A proline near the start of a helix, flanked by a glutamate and a tyrosine, is the landmark of this site on a bacterial N-acetyltransferase. The binder is a nanobody. All structures and outcomes here are computed, not measured, with each edit's effect inferred from a predicted complex.

Target sequence: MKNGFTISTDKNKLDVDTIHDYLCNRSYWGKGRTIEVVQKSIDHSLCFGVYDENDHFFGFARVVTDYTVFAYLMDLFILEPYRNRGIGKKLVDHIVNDASFTDIRFWRLDTMDAHGLYRKYGFKEPARPERIMEKRKISN

Starting nanobody: QVQLQESGGGLVQAGGSLRLSCAASGNISRINLMGWYRQAPGKEREFVAAIYKDGNALYADSVKGRFTISRDNAKNTVYLQMNSLKPEDTAVYYCASLTGRYWGQGTQVTVSS

Co-folded model of the target and the binder:
């Protein structure tokens, strides 16, 4: 396998069809999203695409942020052929150290099964979980 | 929009070869990344091989050097040539788009020792 890859925030390079299909069909968190929802999410986020040496899109993440106080890391994935090569770790490293986020006071994310990955970058369970509230739209 | 049907599975002795085919009902030239997964009884499905529409191929470490994936966009077909088969290659093999949108029904490959 070639070891080179590129991370880019250029939204024009994103493979939106692949992102939509992956989120809807392979992710545990994105089932049911329409392509219109995915596109709107992309439009309102800082998005990171991951590309191999032949410019093949194979990874994605997005950050919802005001660039000064808060950042929420969402929709991170690496396509299966590229997993277990440390690329997901390098993507998280790239994102949390991006110069755009120098002022961010705190980050949040949800994960079912990647806690060990994120702990390497300082993420921890909330210190005051009783202060966190959520409202979920009831789906039929 | 696209339906996938695998063929070419069967029983083969260790060291033997099989060629799997995946026929698509729709035009696969627009599907960027096609591939093969496999699932042995009681195990999780695992990635085997993938191929981009430009012909660039990717392989799981367990099959690299033994399996070759190819695609013929004009015939709407993806192939998996499996050489030097081992008993641990025994599984149901599924053709799929790697984003998970399209899946075949699977074809059984059994490698006897």
């Amino acid at each position: 396998m070639k070891n080179g890859f590129t991370i880019s925030t250029d939204k024009n390079k994103l493979d939106v069809d692949t992102i939509h299909d992956y989120l809807c069909n392979r992710s545990y968190w994105g089932k049911g999203r329409t392509i219109e929802v995915v596109q709107k999410s992309i439009d309102h986020s800082l998005c990171f695409g991951v590309y191999d040496e032949n410019d093949h899109f194979f990874g994605f993440a997005r950050v919802v942020t005001d660039y000064t106080v808060f950042a929420y890391l969402m929709d991170l994935f690496i396509l299966e052929p590229y997993r277990n090569r440390g690329i997901g770790k390098k993507l998280v490293d790239h994102i949390v150290n991006d110069a755009s986020f120098t002022d961010i006071r705190f980050w949040r994310l949800d994960t079912m099964d990647a806690h060990g990955l994120y702990r390497k970058y300082g993420f921890k369970e909330p210190a005051r979980p009783e202060r966190i509230m959520e409202k979920r739209k009831i789906s039929n | 929009q696209v339906q996938l049907q695998e063929s070419g599975g069967g029983l083969v002795q260790a060291g033997g070869s099989l060629r799997l085919s995946c026929a698509a009902s729709g035009n696969i030239s627009r599907i960027n990344l096609m591939g093969w997964y496999r699932q042995a009884p009681g195990k999780e499905r695992e990635f085997v091989a993938a191929i981009y529409k430009d012909g660039n191929a990717l392989y799981a470490d367990s099959v690299k050097g033994r399996f070759t994936i190819s695609r013929d966009n004009a015939k709407n077909t993806v192939y998996l040539q499996m050489n030097s088969l081992k008993p641990e290659d025994t599984a149901v093999y599924y053709c799929a788009s790697l984003t998970g949108r399209y899946w075949g029904q699977g074809t059984q490959v059994t490698v006897s020792s």

Numbering runs sequentially along each chain and follows no antibody scheme. At the start, the binder's F47, L58 and L98 surround that proline, target P81. CDR2 lies against target H56 and Y82, and CDR3 reaches the target helix bearing T18, D21 and R26. Each mutant is compared with the working design, the best sequence so far.

## Position 98, L to V

In simulations of the complex, the mutant with L to V at position 98, in CDR3, is predicted to bind more favorably than the starting design. Both residues rest against target P81 and make a backbone hydrogen bond to target R26, so the contacts do not explain the gain. A shorter side chain branched at its beta carbon may steady the loop. V98 enters the working design.

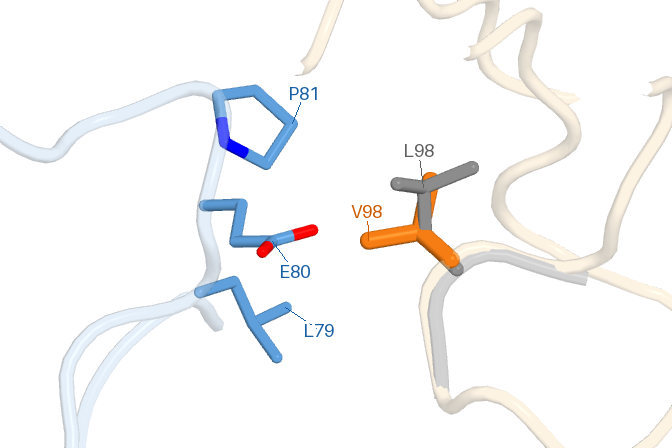
L to V at position 98 near target L79, E80 and P81, with the old side chain gray, the new one orange and target residues blue. The close-ups each come from a single predicted structure, whose polar contacts are dashed; only those that persist from model to model count as bonds in the text.

## Position 98, V to I

V to I at position 98 is expected to come out about level with the working design. Isoleucine keeps the contact with target P81 and the backbone bond to target R26. It shares valine's beta branch, and its extra carbon seems to be tolerated without adding anything. V98 stays.

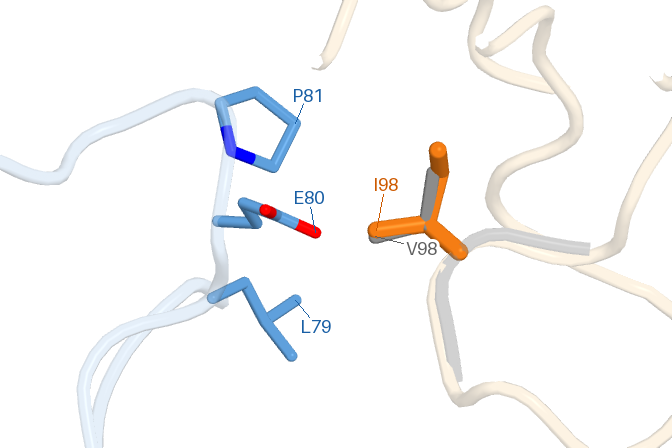
V to I at position 98, with target L79, E80 and P81.

## Position 52, Y to W

Y to W at position 52, in CDR2, is predicted to favor complex formation strongly. Tyrosine lies against target H56 and Y82 and hydrogen bonds to Y82. Tryptophan keeps all of this and adds a hydrogen bond to H56. Its broader ring system, which carries an NH donor, probably fits this pair of polar aromatics more fully. W52 joins V98 in the working design.

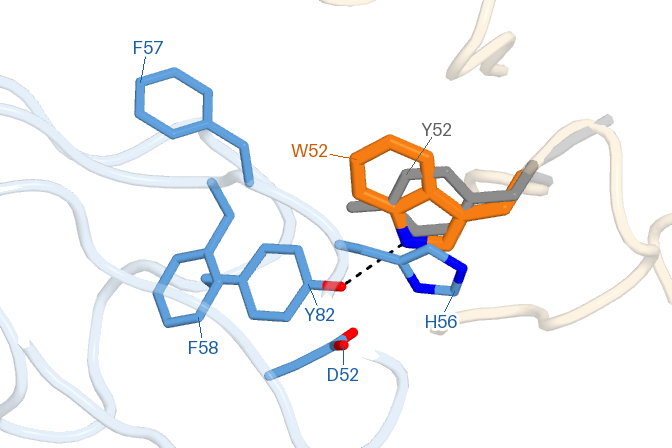
Y to W at position 52, with target D52, H56, F57, F58 and Y82.

## Position 98, V to L

With V to L at position 98, the computed verdict for binding is impairment. Leucine, now alongside W52, still meets target P81 but lacks the backbone bond to target R26, while binder R101 gains contact with target N25. Leucine does make that bond in the starting design, so its loss is at most a partial explanation. V98 stays, and a preference for beta branching fits these comparisons.

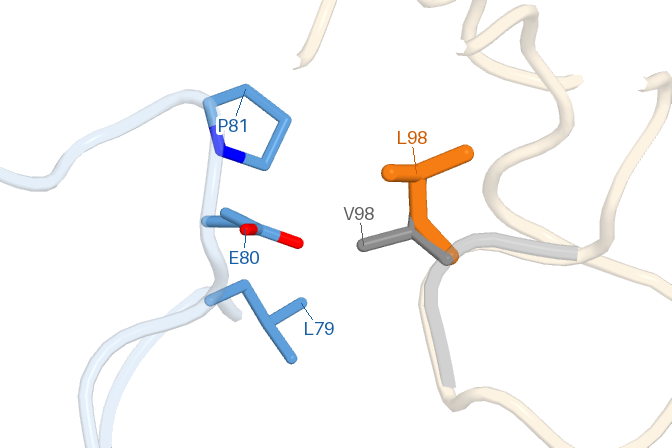
V to L at position 98, with target L79, E80 and P81.

## Position 99, T to N

Once T to N at position 99 is in the sequence, predicted affinity is much lower. This CDR3 threonine sits snugly against target T18 and D21, whereas asparagine only grazes target D21, Y22 and R26. Binder R101 also loses its close packing with D21. Threonine's compact, partly nonpolar shape may seat the loop on the helix in a way an amide cannot. T99 stays.

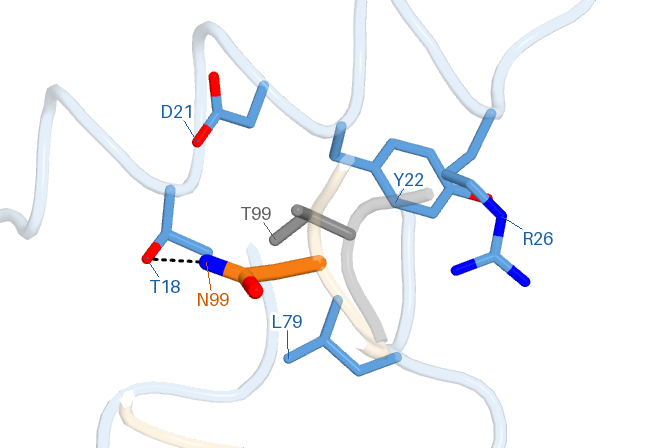
T to N at position 99, with target T18, D21, Y22, R26 and L79.

## Position 52, W to R

In the modelled complex, the mutant with W to R at position 52 is expected to bind far less favorably than the working design. Arginine gives up tryptophan's contacts with target H56 and Y82 and forms salt bridges with target D52 and E53.

The whole pose shifts. Binder N32 picks up target H56 and binder L33 meets target Y82, but binder D54 and N56 lose their hold on H56, and binder T99 leaves target T18. The new charge pairs apparently cannot make up for the lost aromatic fit. W52 stays.

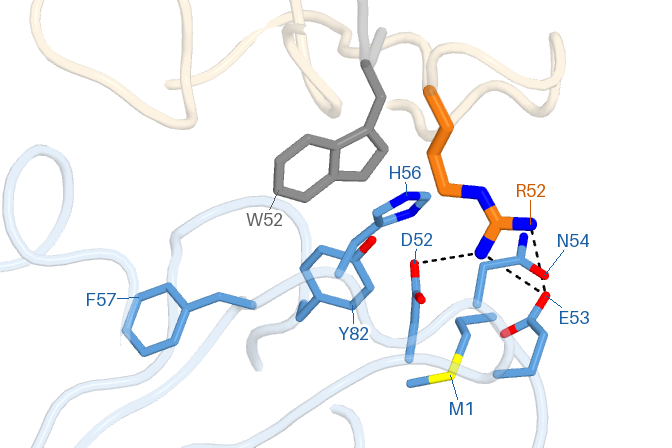
W to R at position 52, with target M1, D52, E53, N54, H56, F57 and Y82.

## Position 98, V to Y

If tested, V to Y at position 98 is expected to fall far behind the working design. Tyrosine keeps the backbone bond to target R26 but trades target P81 for L79 and T18, hydrogen bonding to the latter. Binder R101 gains target N25, while binder L58 loses P81 and binder T99 loses T18. The ring seems too bulky here, making its own contacts at its neighbors' expense. V98 stays.

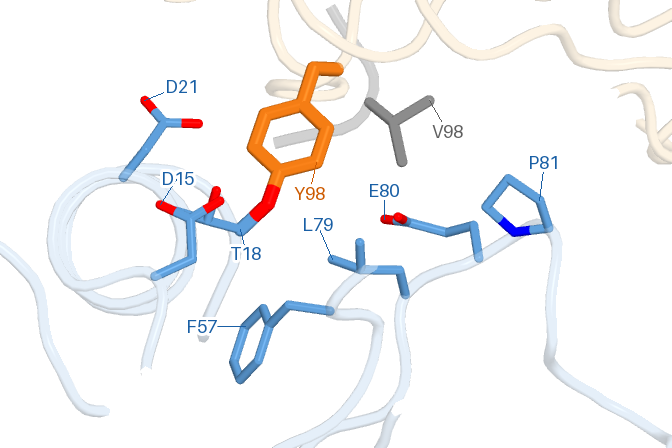
V to Y at position 98, with target D15, T18, D21, F57, L79, E80 and P81.

## Position 52, W to M

W to M at position 52 is predicted to disfavor complex formation strongly. The mutant cannot be placed reliably on the target, so its contacts are unknown. Methionine is hydrophobic, but it is flexible and has neither the ring nor the donor that tryptophan offers target H56 and Y82. Size and hydrophobicity alone seem insufficient, and W52 stays.

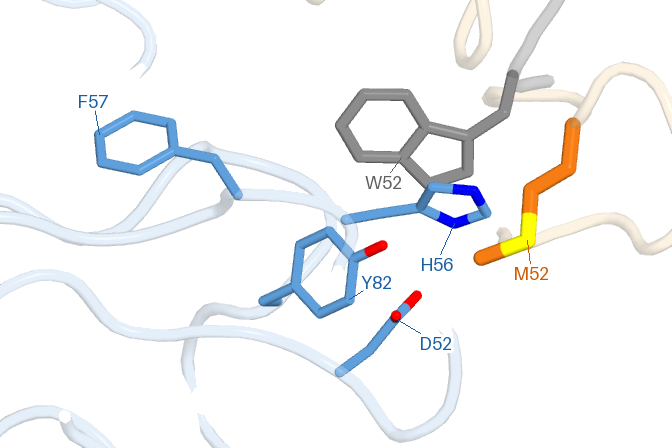
W to M at position 52, with target D52, H56, F57 and Y82.

## Position 32, N to V

If N to V is introduced at position 32, in CDR1, the prediction for binding is severe impairment. Asparagine hydrogen bonds to target D15 in the working design, while valine makes no consistent contact with the target. A nonpolar side chain has no donor for the carboxylate, which may account for the drop. N32 stays.

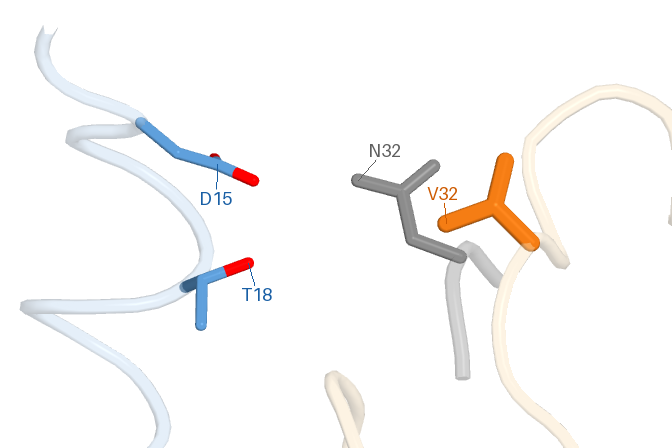
N to V at position 32, with target D15 and T18.

## Position 33, L to I

With L to I at position 33, also in CDR1, computed affinity is much lower. Leucine just brushes target L79 and P81, and isoleucine brushes target F57 and L79. Such light contacts do not explain so large an effect. Leucine's particular shape may support the binder's own loops. L33 stays.

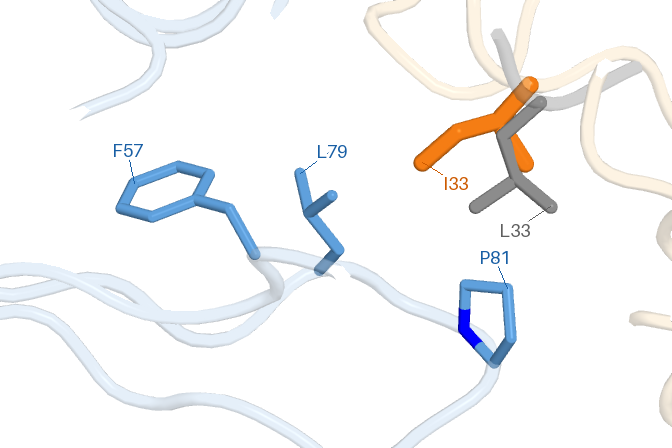
L to I at position 33, with target F57, L79 and P81.

## Position 54, D to Y

In simulations, the mutant with D to Y at position 54, in CDR2, is predicted to bind far less favorably than the working design. Aspartate hydrogen bonds to target H56, and tyrosine finds no lasting partner. A short acceptor appears well placed for the histidine, and aspartate may also help shape the CDR2 turn. D54 stays.

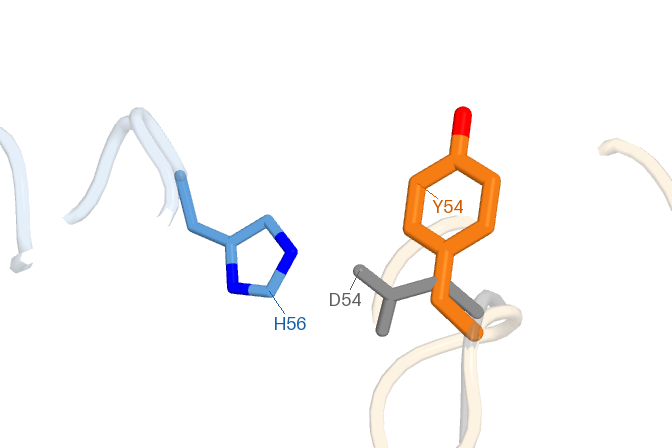
D to Y at position 54, with target H56.

## Position 33, L to Q

L to Q at position 33 should, by prediction, come out far behind the working design. Leucine's light contact with target L79 and P81 gives way to a model with no dependable binding arrangement. A polar amide may sit poorly beside these nonpolar residues, though isoleucine's result suggests that shape matters too. L33 stays.

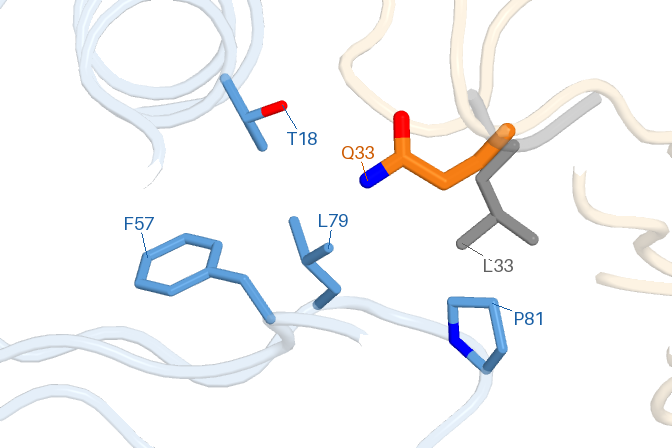
L to Q at position 33, with target T18, F57, L79 and P81.

## Position 58, L to H

L to H at position 58, in CDR2, is predicted to leave complex formation essentially unaffected. Like leucine, histidine lies against target P81 and Y82, and it adds hydrogen bonds to target Y82 and R85. These may only repay the cost of stripping water from the polar groups. L58 stays.

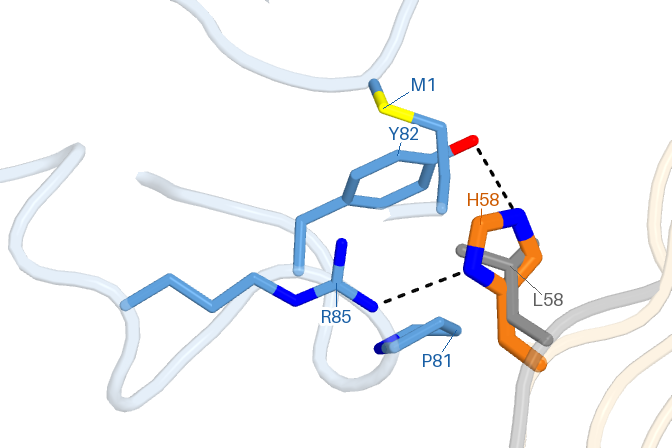
L to H at position 58, with target M1, P81, Y82 and R85.

## Position 32, N to Y

For N to Y at position 32, the modelled verdict is a large impairment of binding. Asparagine's hydrogen bond to target D15 has no identifiable replacement, because the mutant settles into no trustworthy pose. Tyrosine can donate a hydrogen bond, but from the end of a long ring. Taken with valine's result, this suggests a need for a small polar residue. N32 stays.

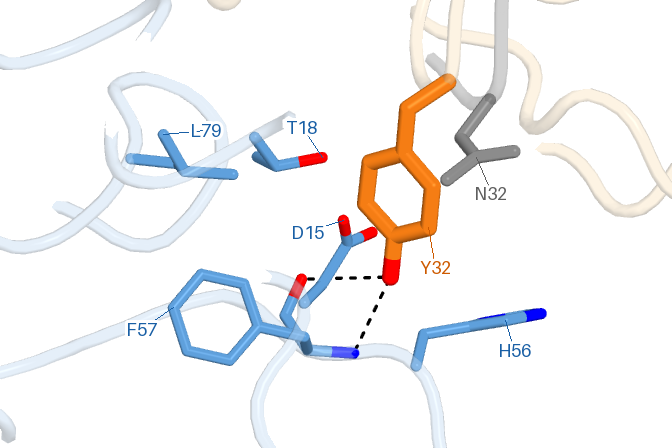
N to Y at position 32, with target D15, T18, H56, F57 and L79.

## Position 33, L to N

Once L to N at position 33 is in place, expected affinity is much lower. The model gives no reliable placement to compare with leucine's glancing contact with target L79 and P81. Asparagine resembles leucine in outline but is polar, so the position may need both leucine's shape and its hydrophobicity. L33 stays.

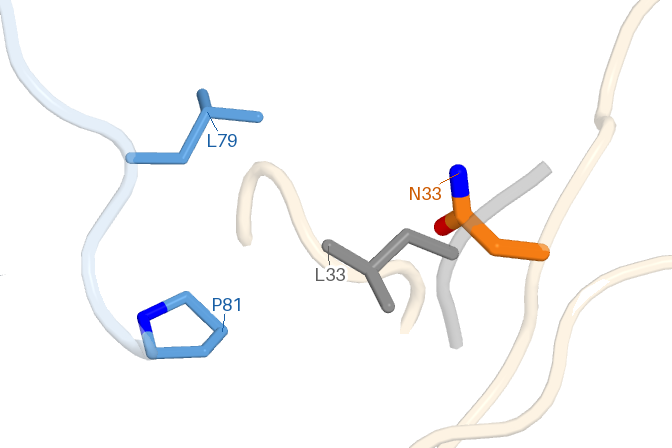
L to N at position 33, with target L79 and P81.

## What this target wants

The best design overall carries L to V at position 98 and Y to W at position 52. It is predicted to bind far better than the starting nanobody, with moderate confidence in the modelled interface.

Final nanobody: QVQLQESGGGLVQAGGSLRLSCAASGNISRINLMGWYRQAPGKEREFVAAIWKDGNALYADSVKGRFTISRDNAKNTVYLQMNSLKPEDTAVYYCASVTGRYWGQGTQVTVSS

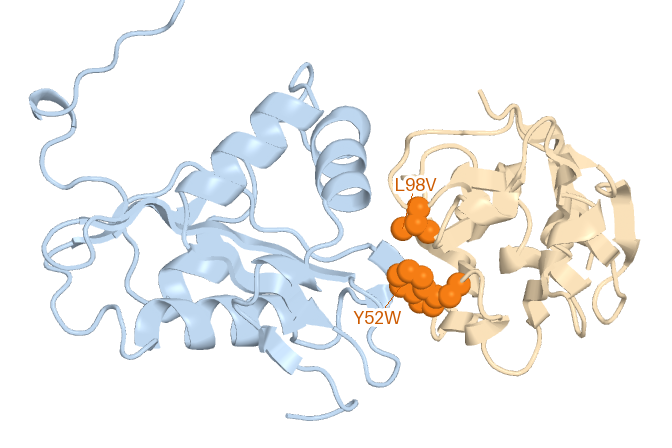
The whole final complex, with the target pale blue, the binder pale orange and the side chains that differ from the start as orange spheres.

The predictions favor an aromatic hydrogen bond donor at binder position 52, preferably tryptophan, against target H56 and Y82. At binder position 98 they favor a beta-branched hydrophobic residue, valine or isoleucine, beside target P81. Binder position 58 accepts leucine or histidine over P81 and Y82.

Around this core, they favor keeping the binder's small polar residues: N32 for target D15, D54 for target H56, and T99 for target T18 and D21. Binder L33 is worth keeping despite its slight contact. Binder Y37 at target E80, F47 and A50 at target P81, N56 at target N54 and H56, and R101 at target D21 also contribute contacts, but none is varied here.

The predictions argue against arginine or methionine at binder position 52, tyrosine at 32, 54 or 98, valine at 32, asparagine at 99, and isoleucine or an amide at 33. New hydrogen bonds and salt bridges do not ensure better predicted binding, especially when they displace existing contacts.